Researcher: The target is a cytoplasmic protein from Desulfobacterales, possibly just one domain of it: MTANNDQDDIVIIPHNKLKPETLQALIEDFVGREGSDYGKVKFSFEEKMQQVRRKLRSGRAMITFDQKSQTCNIVSENDPRVKAALNPGK

The starting nanobody is: QVQLVESGGGLVQPGRSLRLSCAASGYNFFFIRQAWYRQAPGKQRELVASILLEEITKYADSVKGRFTISRDNGKNTVYLQMNSLKPEDTAVYYCNVGKNNYWGQGTQVTVSS

A model of the two together, with the target as the first chain:
Amino acid sequence: MTANNDQDDIVIIPHNKLKPETLQALIEDFVGREGSDYGKVKFSFEEKMQQVRRKLRSGRAMITFDQKSQTCNIVSENDPRVKAALNPGK
Amino acid sequence: QVQLVESGGGLVQPGRSLRLSCAASGYNFFFIRQAWYRQAPGKQRELVASILLEEITKYADSVKGRFTISRDNGKNTVYLQMNSLKPEDTAVYYCNVGKNNYWGQGTQVTVSS
């Protein structure tokens, strides 16, 4: 396997290292950017925010900073870049 | 259409303060690193300050303790509070977002007796 430099381009930001008001604003902006309801079920803004909070607490979602694009995002634990960042040295 | 508009520059005496603003339109940059750069005549453009998520900041050594970067997320605006200005702070100050080519037009800051 060839070395993959994409691991060096992403940093995981632990959600519990952010101030509560910063974390709240991040979740609000993330939910607001997604905008639309999923399929047949409509969730309120608060319900969507609670879903994201639960995923972050359980480790099913992570806050990431992409050093190439200089952007933060909230992504699934199953995102290939997150998996690579958690398992360096292959 | 994304636009960045700097304002707040001017001519001031040494030791005085200015507050620069960078108002963004067409896109919300909360998740993207935002920065102030400056360029004096005949010199390369240099980073002054950057901010991520309203709280993760970096500063050039020459401005630490004097300049403060901040962001008003509701107004989609980034500020640079410049205190204790020195003649060597004289430059055109530019707002920048990300590594993409989103740059403002620049605002002149002149610190002179």

Modeller: Every structure and every effect on binding described here comes from computation, not from measurement.

Researcher: Numbering each chain sequentially, what does L52R do in the nanobody's CDR2?

Modeller: Predicted binding is weaker. This edit replaces a hydrophobic side chain with a long, charged one, but neither the mutant nor the starting design docks reliably, so contacts cannot explain the loss.

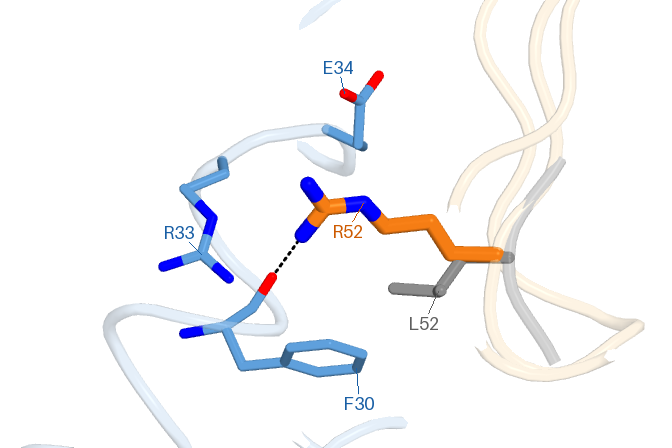
L52R near target Phe30, Arg33 and Glu34, with the old binder laid onto the new pose, the old side chain gray, the new one orange and target residues blue. Only one of the repeated predictions is pictured each time, with dashes for its possible hydrogen bonds; the text follows the consensus of the predictions, so the two can differ.

Researcher: And F31E+R33H in CDR1?

Modeller: Predicted affinity is lower. An aromatic ring gives way to an acid and arginine to a shorter histidine, again without a trustworthy pose.

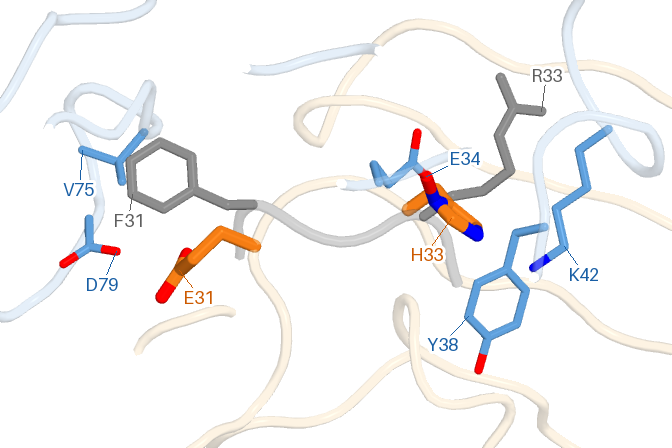
F31E+R33H near target Glu34, Tyr38 and Lys42, with the old binder laid onto the new pose.

Researcher: What about I32F+R33S?

Modeller: This mutant also has weaker predicted binding. It adds a ring and removes a positive charge from CDR1, and its placement stays uncertain.

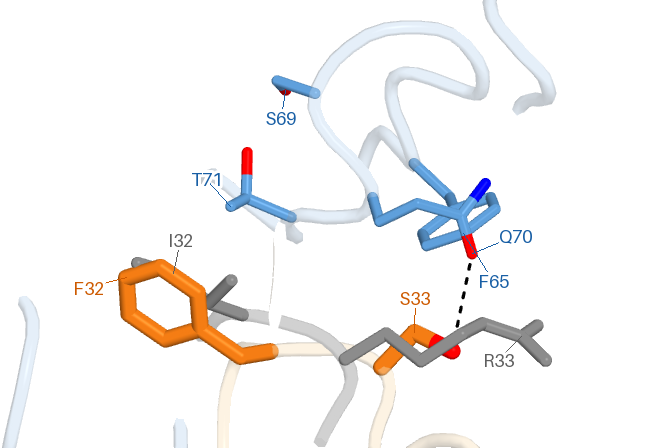
I32F+R33S with target Phe65, Ser69, Gln70 and Thr71.

Researcher: How does F30R+F31Y fare?

Modeller: Predicted affinity is about the same. Adding a charge and a hydroxyl to CDR1 yields no settled binding mode, and the starting design remains the parent.

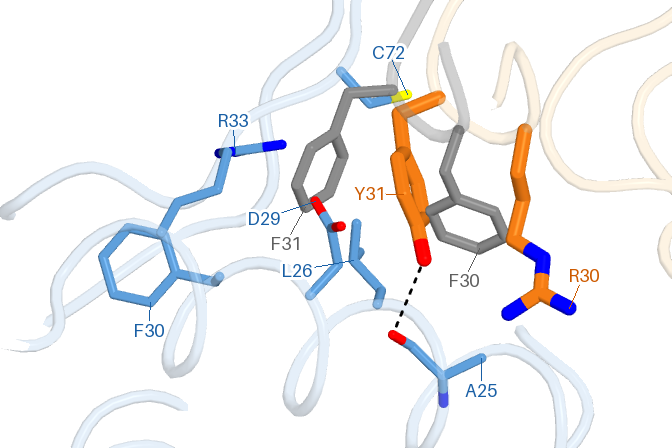
F30R+F31Y with target Leu26, Asp29, Phe30 and Arg33.

Researcher: And I32L+L53M, spanning CDR1 and CDR2?

Modeller: Predicted binding weakens. Both edits keep the side chains hydrophobic while changing their shape, but there is no dependable interface to interpret.

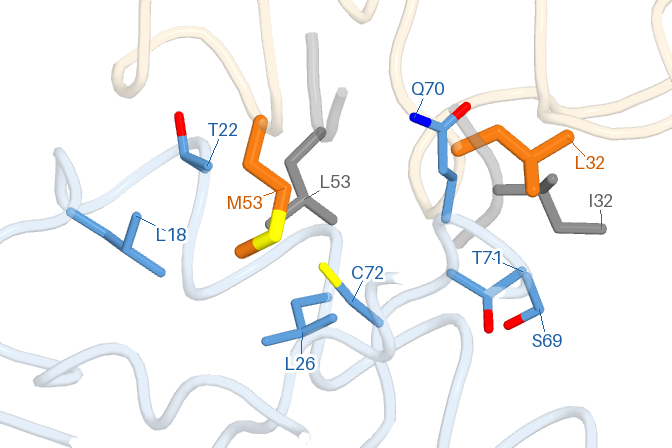
I32L+L53M with target Leu18, Leu26, Thr71 and Cys72.

Researcher: What happens with F31W+I32Y?

Modeller: Predicted binding is stronger, and this mutant becomes the parent. A defined pose appears, with binder Trp31 lying between the target's helical Leu26 and Phe30 and its strand residues Cys72, Asn73 and Ile74. It hydrogen-bonds to target Asp29 and pairs backbones with Cys72, while binder Tyr32 rests against target Thr71. Tryptophan offers a broad hydrophobic face plus an NH donor, which seems well suited here, though the two edits share the credit.

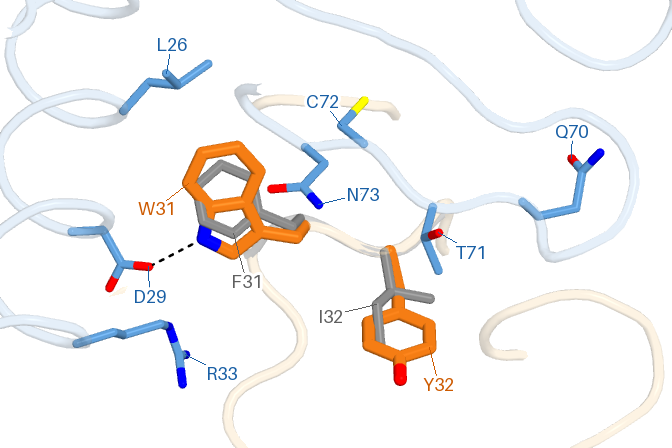
F31W+I32Y with target Leu26, Asp29, Thr71 and Cys72.

Researcher: What does F30I+L52I do to that parent?

Modeller: It gives higher predicted affinity, so both edits stay. Binder Phe30 touched target Leu26 and Asp29, whereas Ile30 keeps only Leu26. Binder Ile52 retains the leucine's contact with target Phe65 but loses Cys72, and neighbouring Leu53 now reaches target Ile13. The branched side chains may let the loops sit better against this hydrophobic surface.

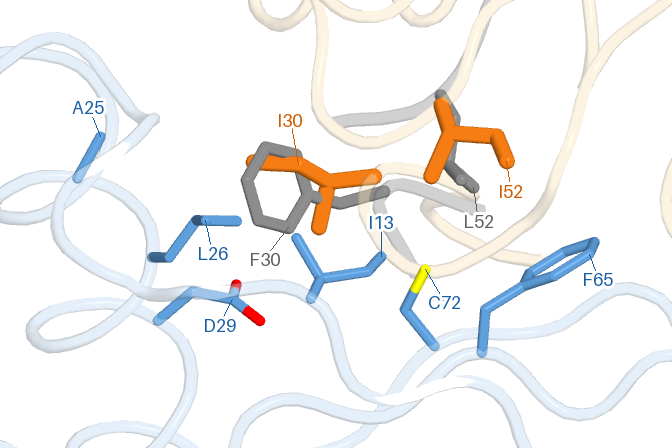
F30I+L52I with target Ile13, Leu26, Phe65 and Cys72.

Researcher: What about G98F in CDR3?

Modeller: Predicted binding is weaker. Binder Gly98 grazes target Ser69 and Gln70, but phenylalanine finds no lasting partner, and binder Glu55 loses its packing against target Thr22. The ring may disturb a loop shape that glycine allows.

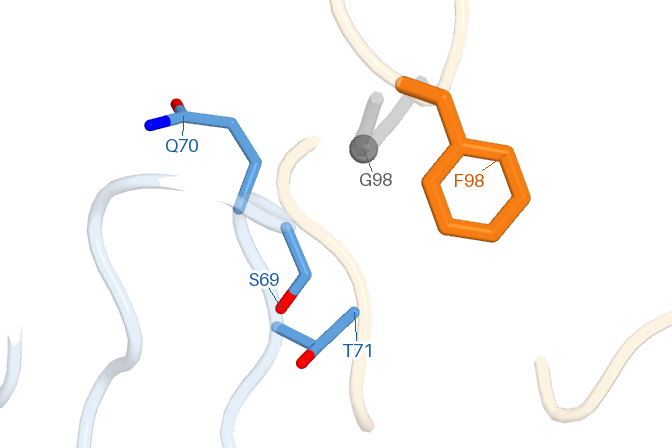
G98F with target Ser69, Gln70 and Thr71.

Researcher: And W31L+Y32F?

Modeller: Predicted affinity falls. Binder Leu31 keeps the backbone pairing with target Cys72 and touches Asp29, but loses the hydrogen bond to Asp29 and the contacts with Leu26, Phe30, Asn73 and Ile74. Binder Phe32 still meets target Thr71, while Ile30 leaves target Leu26. The contacts suggest leucine is too small, although the edits are not tested separately.

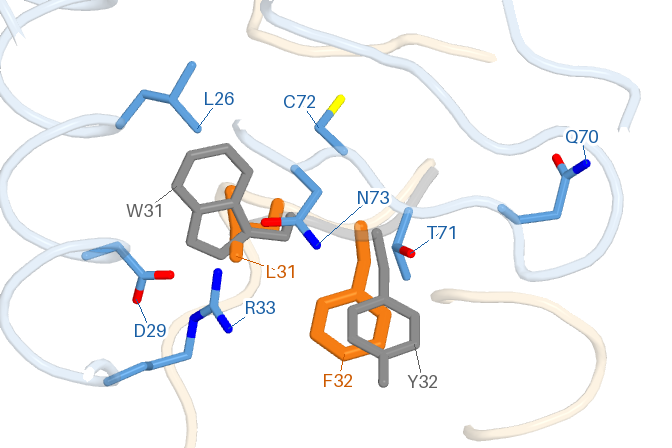
W31L+Y32F with target Leu26, Asp29, Thr71 and Cys72.

Researcher: How does N28R+I56V compare?

Modeller: Its predicted binding is weaker than the parent's. In CDR1, Asn28 had a backbone hydrogen bond to target Arg33, while Arg28 only brushes target Asp29 despite their opposite charges. In CDR2, the shorter Val56 loses the isoleucine's hold on target Ile13 and Leu18. Binder Glu54 also takes over from Glu55 at target Lys19, suggesting that the loop shifts.

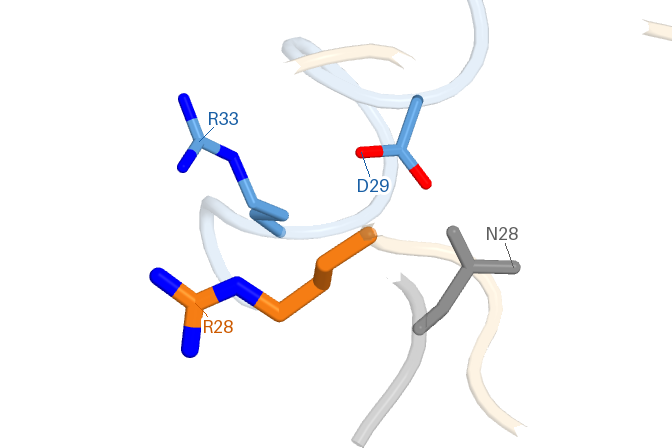
N28R with target Asp29 and Arg33.

Researcher: What does E54S do by itself?

Modeller: Predicted affinity rises, making this the parent. Binder Glu54 had no stable partner, while Ser54 lightly touches target Thr22, and binder Ile52 gains contact with target Cys72. Removing an unpaired charge may help CDR2 settle.

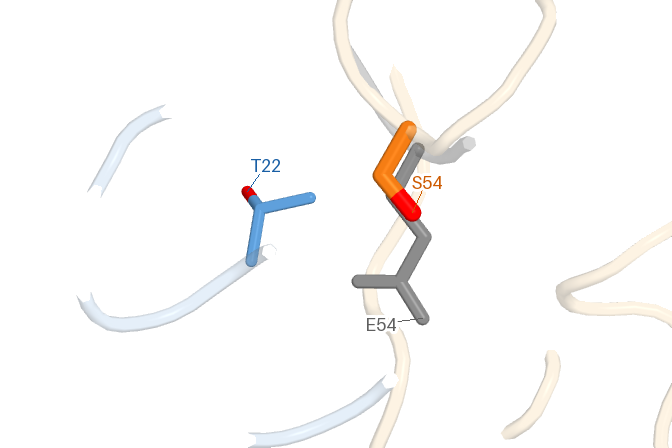
E54S with target Thr22.

Researcher: And its neighbour, E55M?

Modeller: Predicted binding is weaker. Binder Glu55 lay against target Leu18, Lys19 and Thr22, hydrogen-bonding to Thr22 and the Lys19 backbone. Methionine touches Lys17 and Leu18 but replaces neither bond, which plausibly costs it here. Binder Ile52 also loses target Cys72.

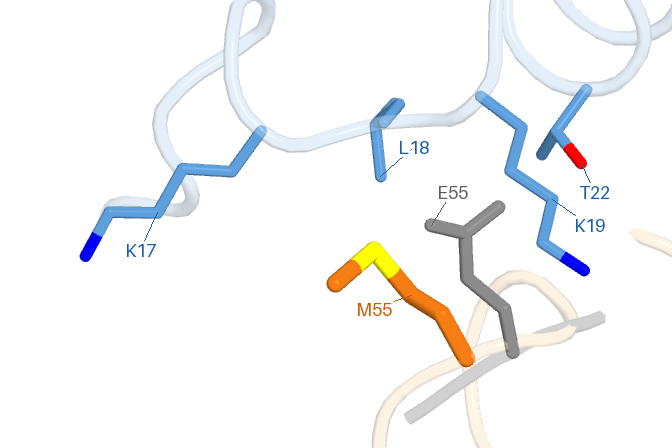
E55M with target Lys17, Leu18, Lys19 and Thr22.

Researcher: What about Q34V+E55M on the same parent?

Modeller: Together they give stronger predicted binding, and both are carried forward. Binder Met55 now leans on target Ile13 and Leu18, while Ser54 takes over the hydrogen bond to the Lys19 backbone. Binder Asn28 gains contact with target Asp29, though Ile52 loses target Cys72 and Ile56 loses target Ile13.

Since E55M alone lowers predicted affinity, Q34V makes the difference. Neither Gln34 nor Val34, at the end of CDR1, has a steady target contact, so valine may act indirectly by supporting the loops.

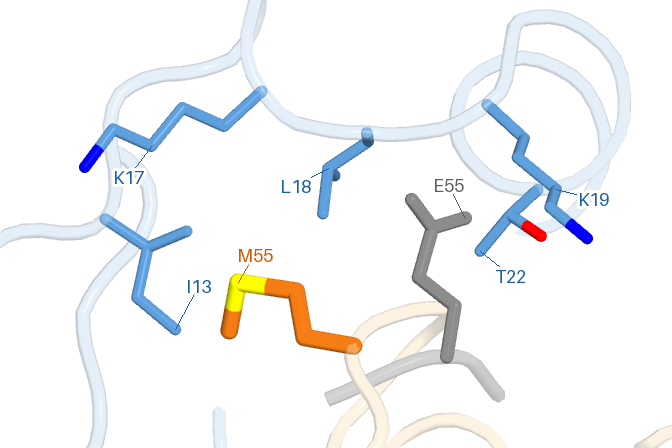
E55M with target Ile13, Leu18, Lys19 and Thr22.

Researcher: What happens with L53F+S54F?

Modeller: Predicted affinity is far lower, and the pose becomes unreliable. In the parent, binder Leu53 nestles among target Ile13, Leu18, Leu26 and Cys72, and Ser54 bonds to the target's Lys19 backbone. Two rings probably crowd this site, and phenylalanine has no hydroxyl to offer.

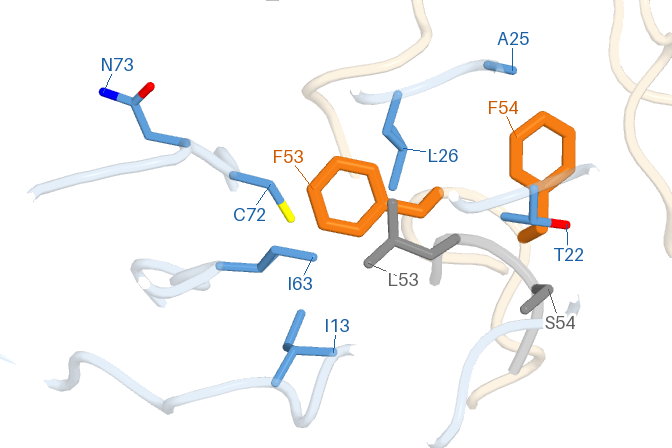
L53F+S54F with target Ile13, Thr22, Leu26 and Cys72.

Researcher: And W31L+Y32F on the current parent?

Modeller: Predicted binding is much weaker this time. The parent's Trp31 reaches target Arg33 as well as its earlier partners, and its Tyr32 covers target Thr71. The mutant has no credible docking position, which reinforces the inference that this aromatic pair anchors CDR1.

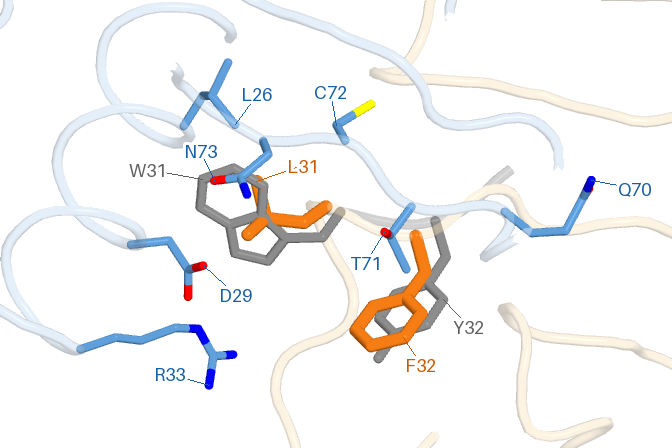
W31L+Y32F with target Leu26, Asp29, Arg33 and Cys72.

Researcher: How about Y32T+G98P?

Modeller: Predicted affinity drops sharply, and no clear pose survives. Threonine removes the binder ring that lay on target Thr71, while proline stiffens CDR3 beside target Ser69 and Gln70. Either could be responsible.

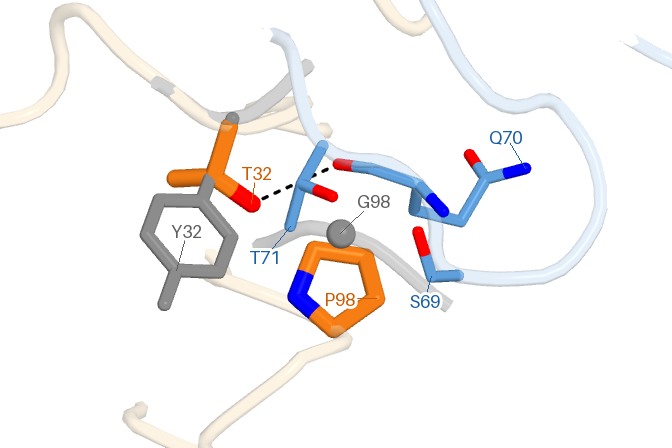
Y32T+G98P with target Ser69, Gln70 and Thr71.

Researcher: What does L53S do alone?

Modeller: It leaves predicted binding far weaker. Where binder Leu53 filled the space among target Ile13, Leu18, Leu26 and Cys72, serine only skims Leu18, Thr22 and Leu26. Binder Ile30 gains target Thr22, but Asn28 loses its packing on target Asp29. A small polar side chain apparently leaves this hydrophobic pocket underfilled.

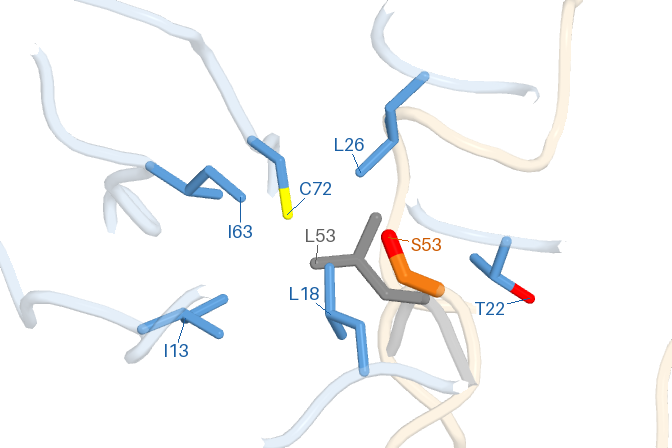
L53S with target Ile13, Leu18, Leu26 and Cys72.

Researcher: And F29L in CDR1?

Modeller: Predicted affinity is higher, and the edit joins the parent. Neither Phe29 nor Leu29 of the binder makes lasting contact with the target, so contacts do not explain the gain. The smaller side chain might suit the loop's own packing.

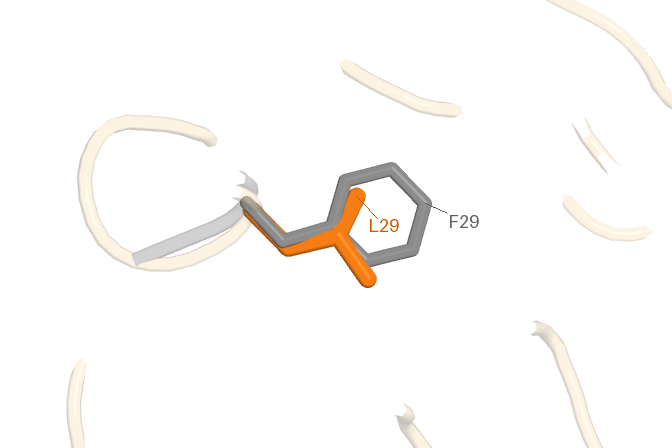
F29L, with no target residue close enough to be drawn.

Researcher: What about Y32P+S54G?

Modeller: Predicted binding is much weaker. Binder Pro32 only grazes target Gln70 and Thr71, where tyrosine sat firmly against Thr71. Gly54 loses the serine's contacts with target Lys19 and Thr22, including the hydrogen bond. Both loops give up contacts, so the loss cannot be assigned to one edit.

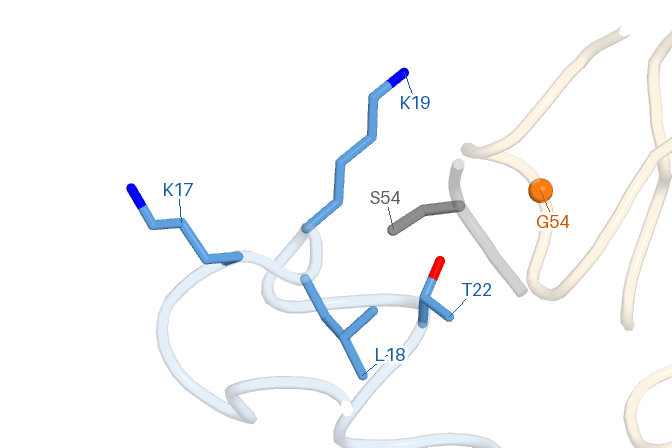
S54G with target Lys17, Leu18, Lys19 and Thr22.

Researcher: Which design is best overall?

Modeller: The parent carrying F29L+F30I+F31W+I32Y+Q34V+L52I+E54S+E55M, with far stronger predicted binding than the start and a confidently modelled interface: QVQLVESGGGLVQPGRSLRLSCAASGYNLIWYRVAWYRQAPGKQRELVASIILSMITKYADSVKGRFTISRDNGKNTVYLQMNSLKPEDTAVYYCNVGKNNYWGQGTQVTVSS

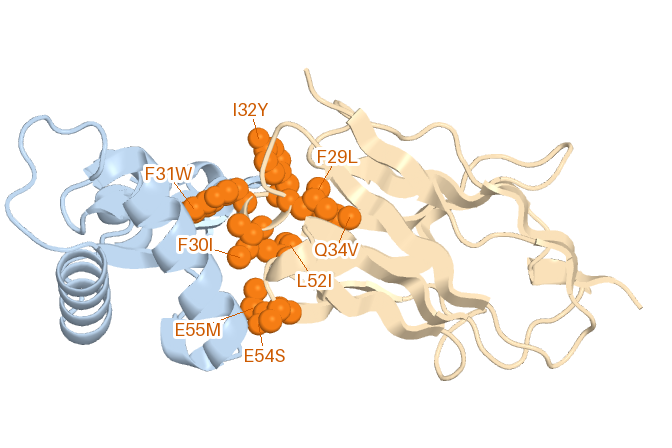
The whole final complex, with the target pale blue, the binder pale orange and side chains that differ from the start shown as orange spheres.

Researcher: What does this target want from a binder?

Modeller: The predictions favor hydrophobic side chains fitted between its helical face and its strand, with hydrogen bonds along the edges. In CDR1, that means tryptophan at 31, spanning target Leu26, Phe30 and Cys72 to Ile74 while bonding to Asp29, with Tyr32 over target Thr71 and Ile30 against target Ala25 and Leu26. Binder Trp31, Arg33 and Lys99 pair backbones with target Cys72, Gln70 and Ser69, respectively. Binder Asn28 and framework Asn73 add hydrogen bonds to target Asp29 and Thr22.

In CDR2, they favor leucine at 53 for the pocket around target Ile13, Leu18, Leu26 and Cys72, isoleucine at 52 against target Phe65, and a small polar serine at 54 beside target Lys19. Met55 is favored only in the company of Val34, which, like Leu29, seems to help without touching the target.

The predictions argue against shrinking binder positions 31 and 32, putting serine at 53, placing rings at both 53 and 54, or giving Gly98 a bulky side chain. Mutants that introduce proline at 32 or 98 also have much lower predicted affinity, though each carries another edit.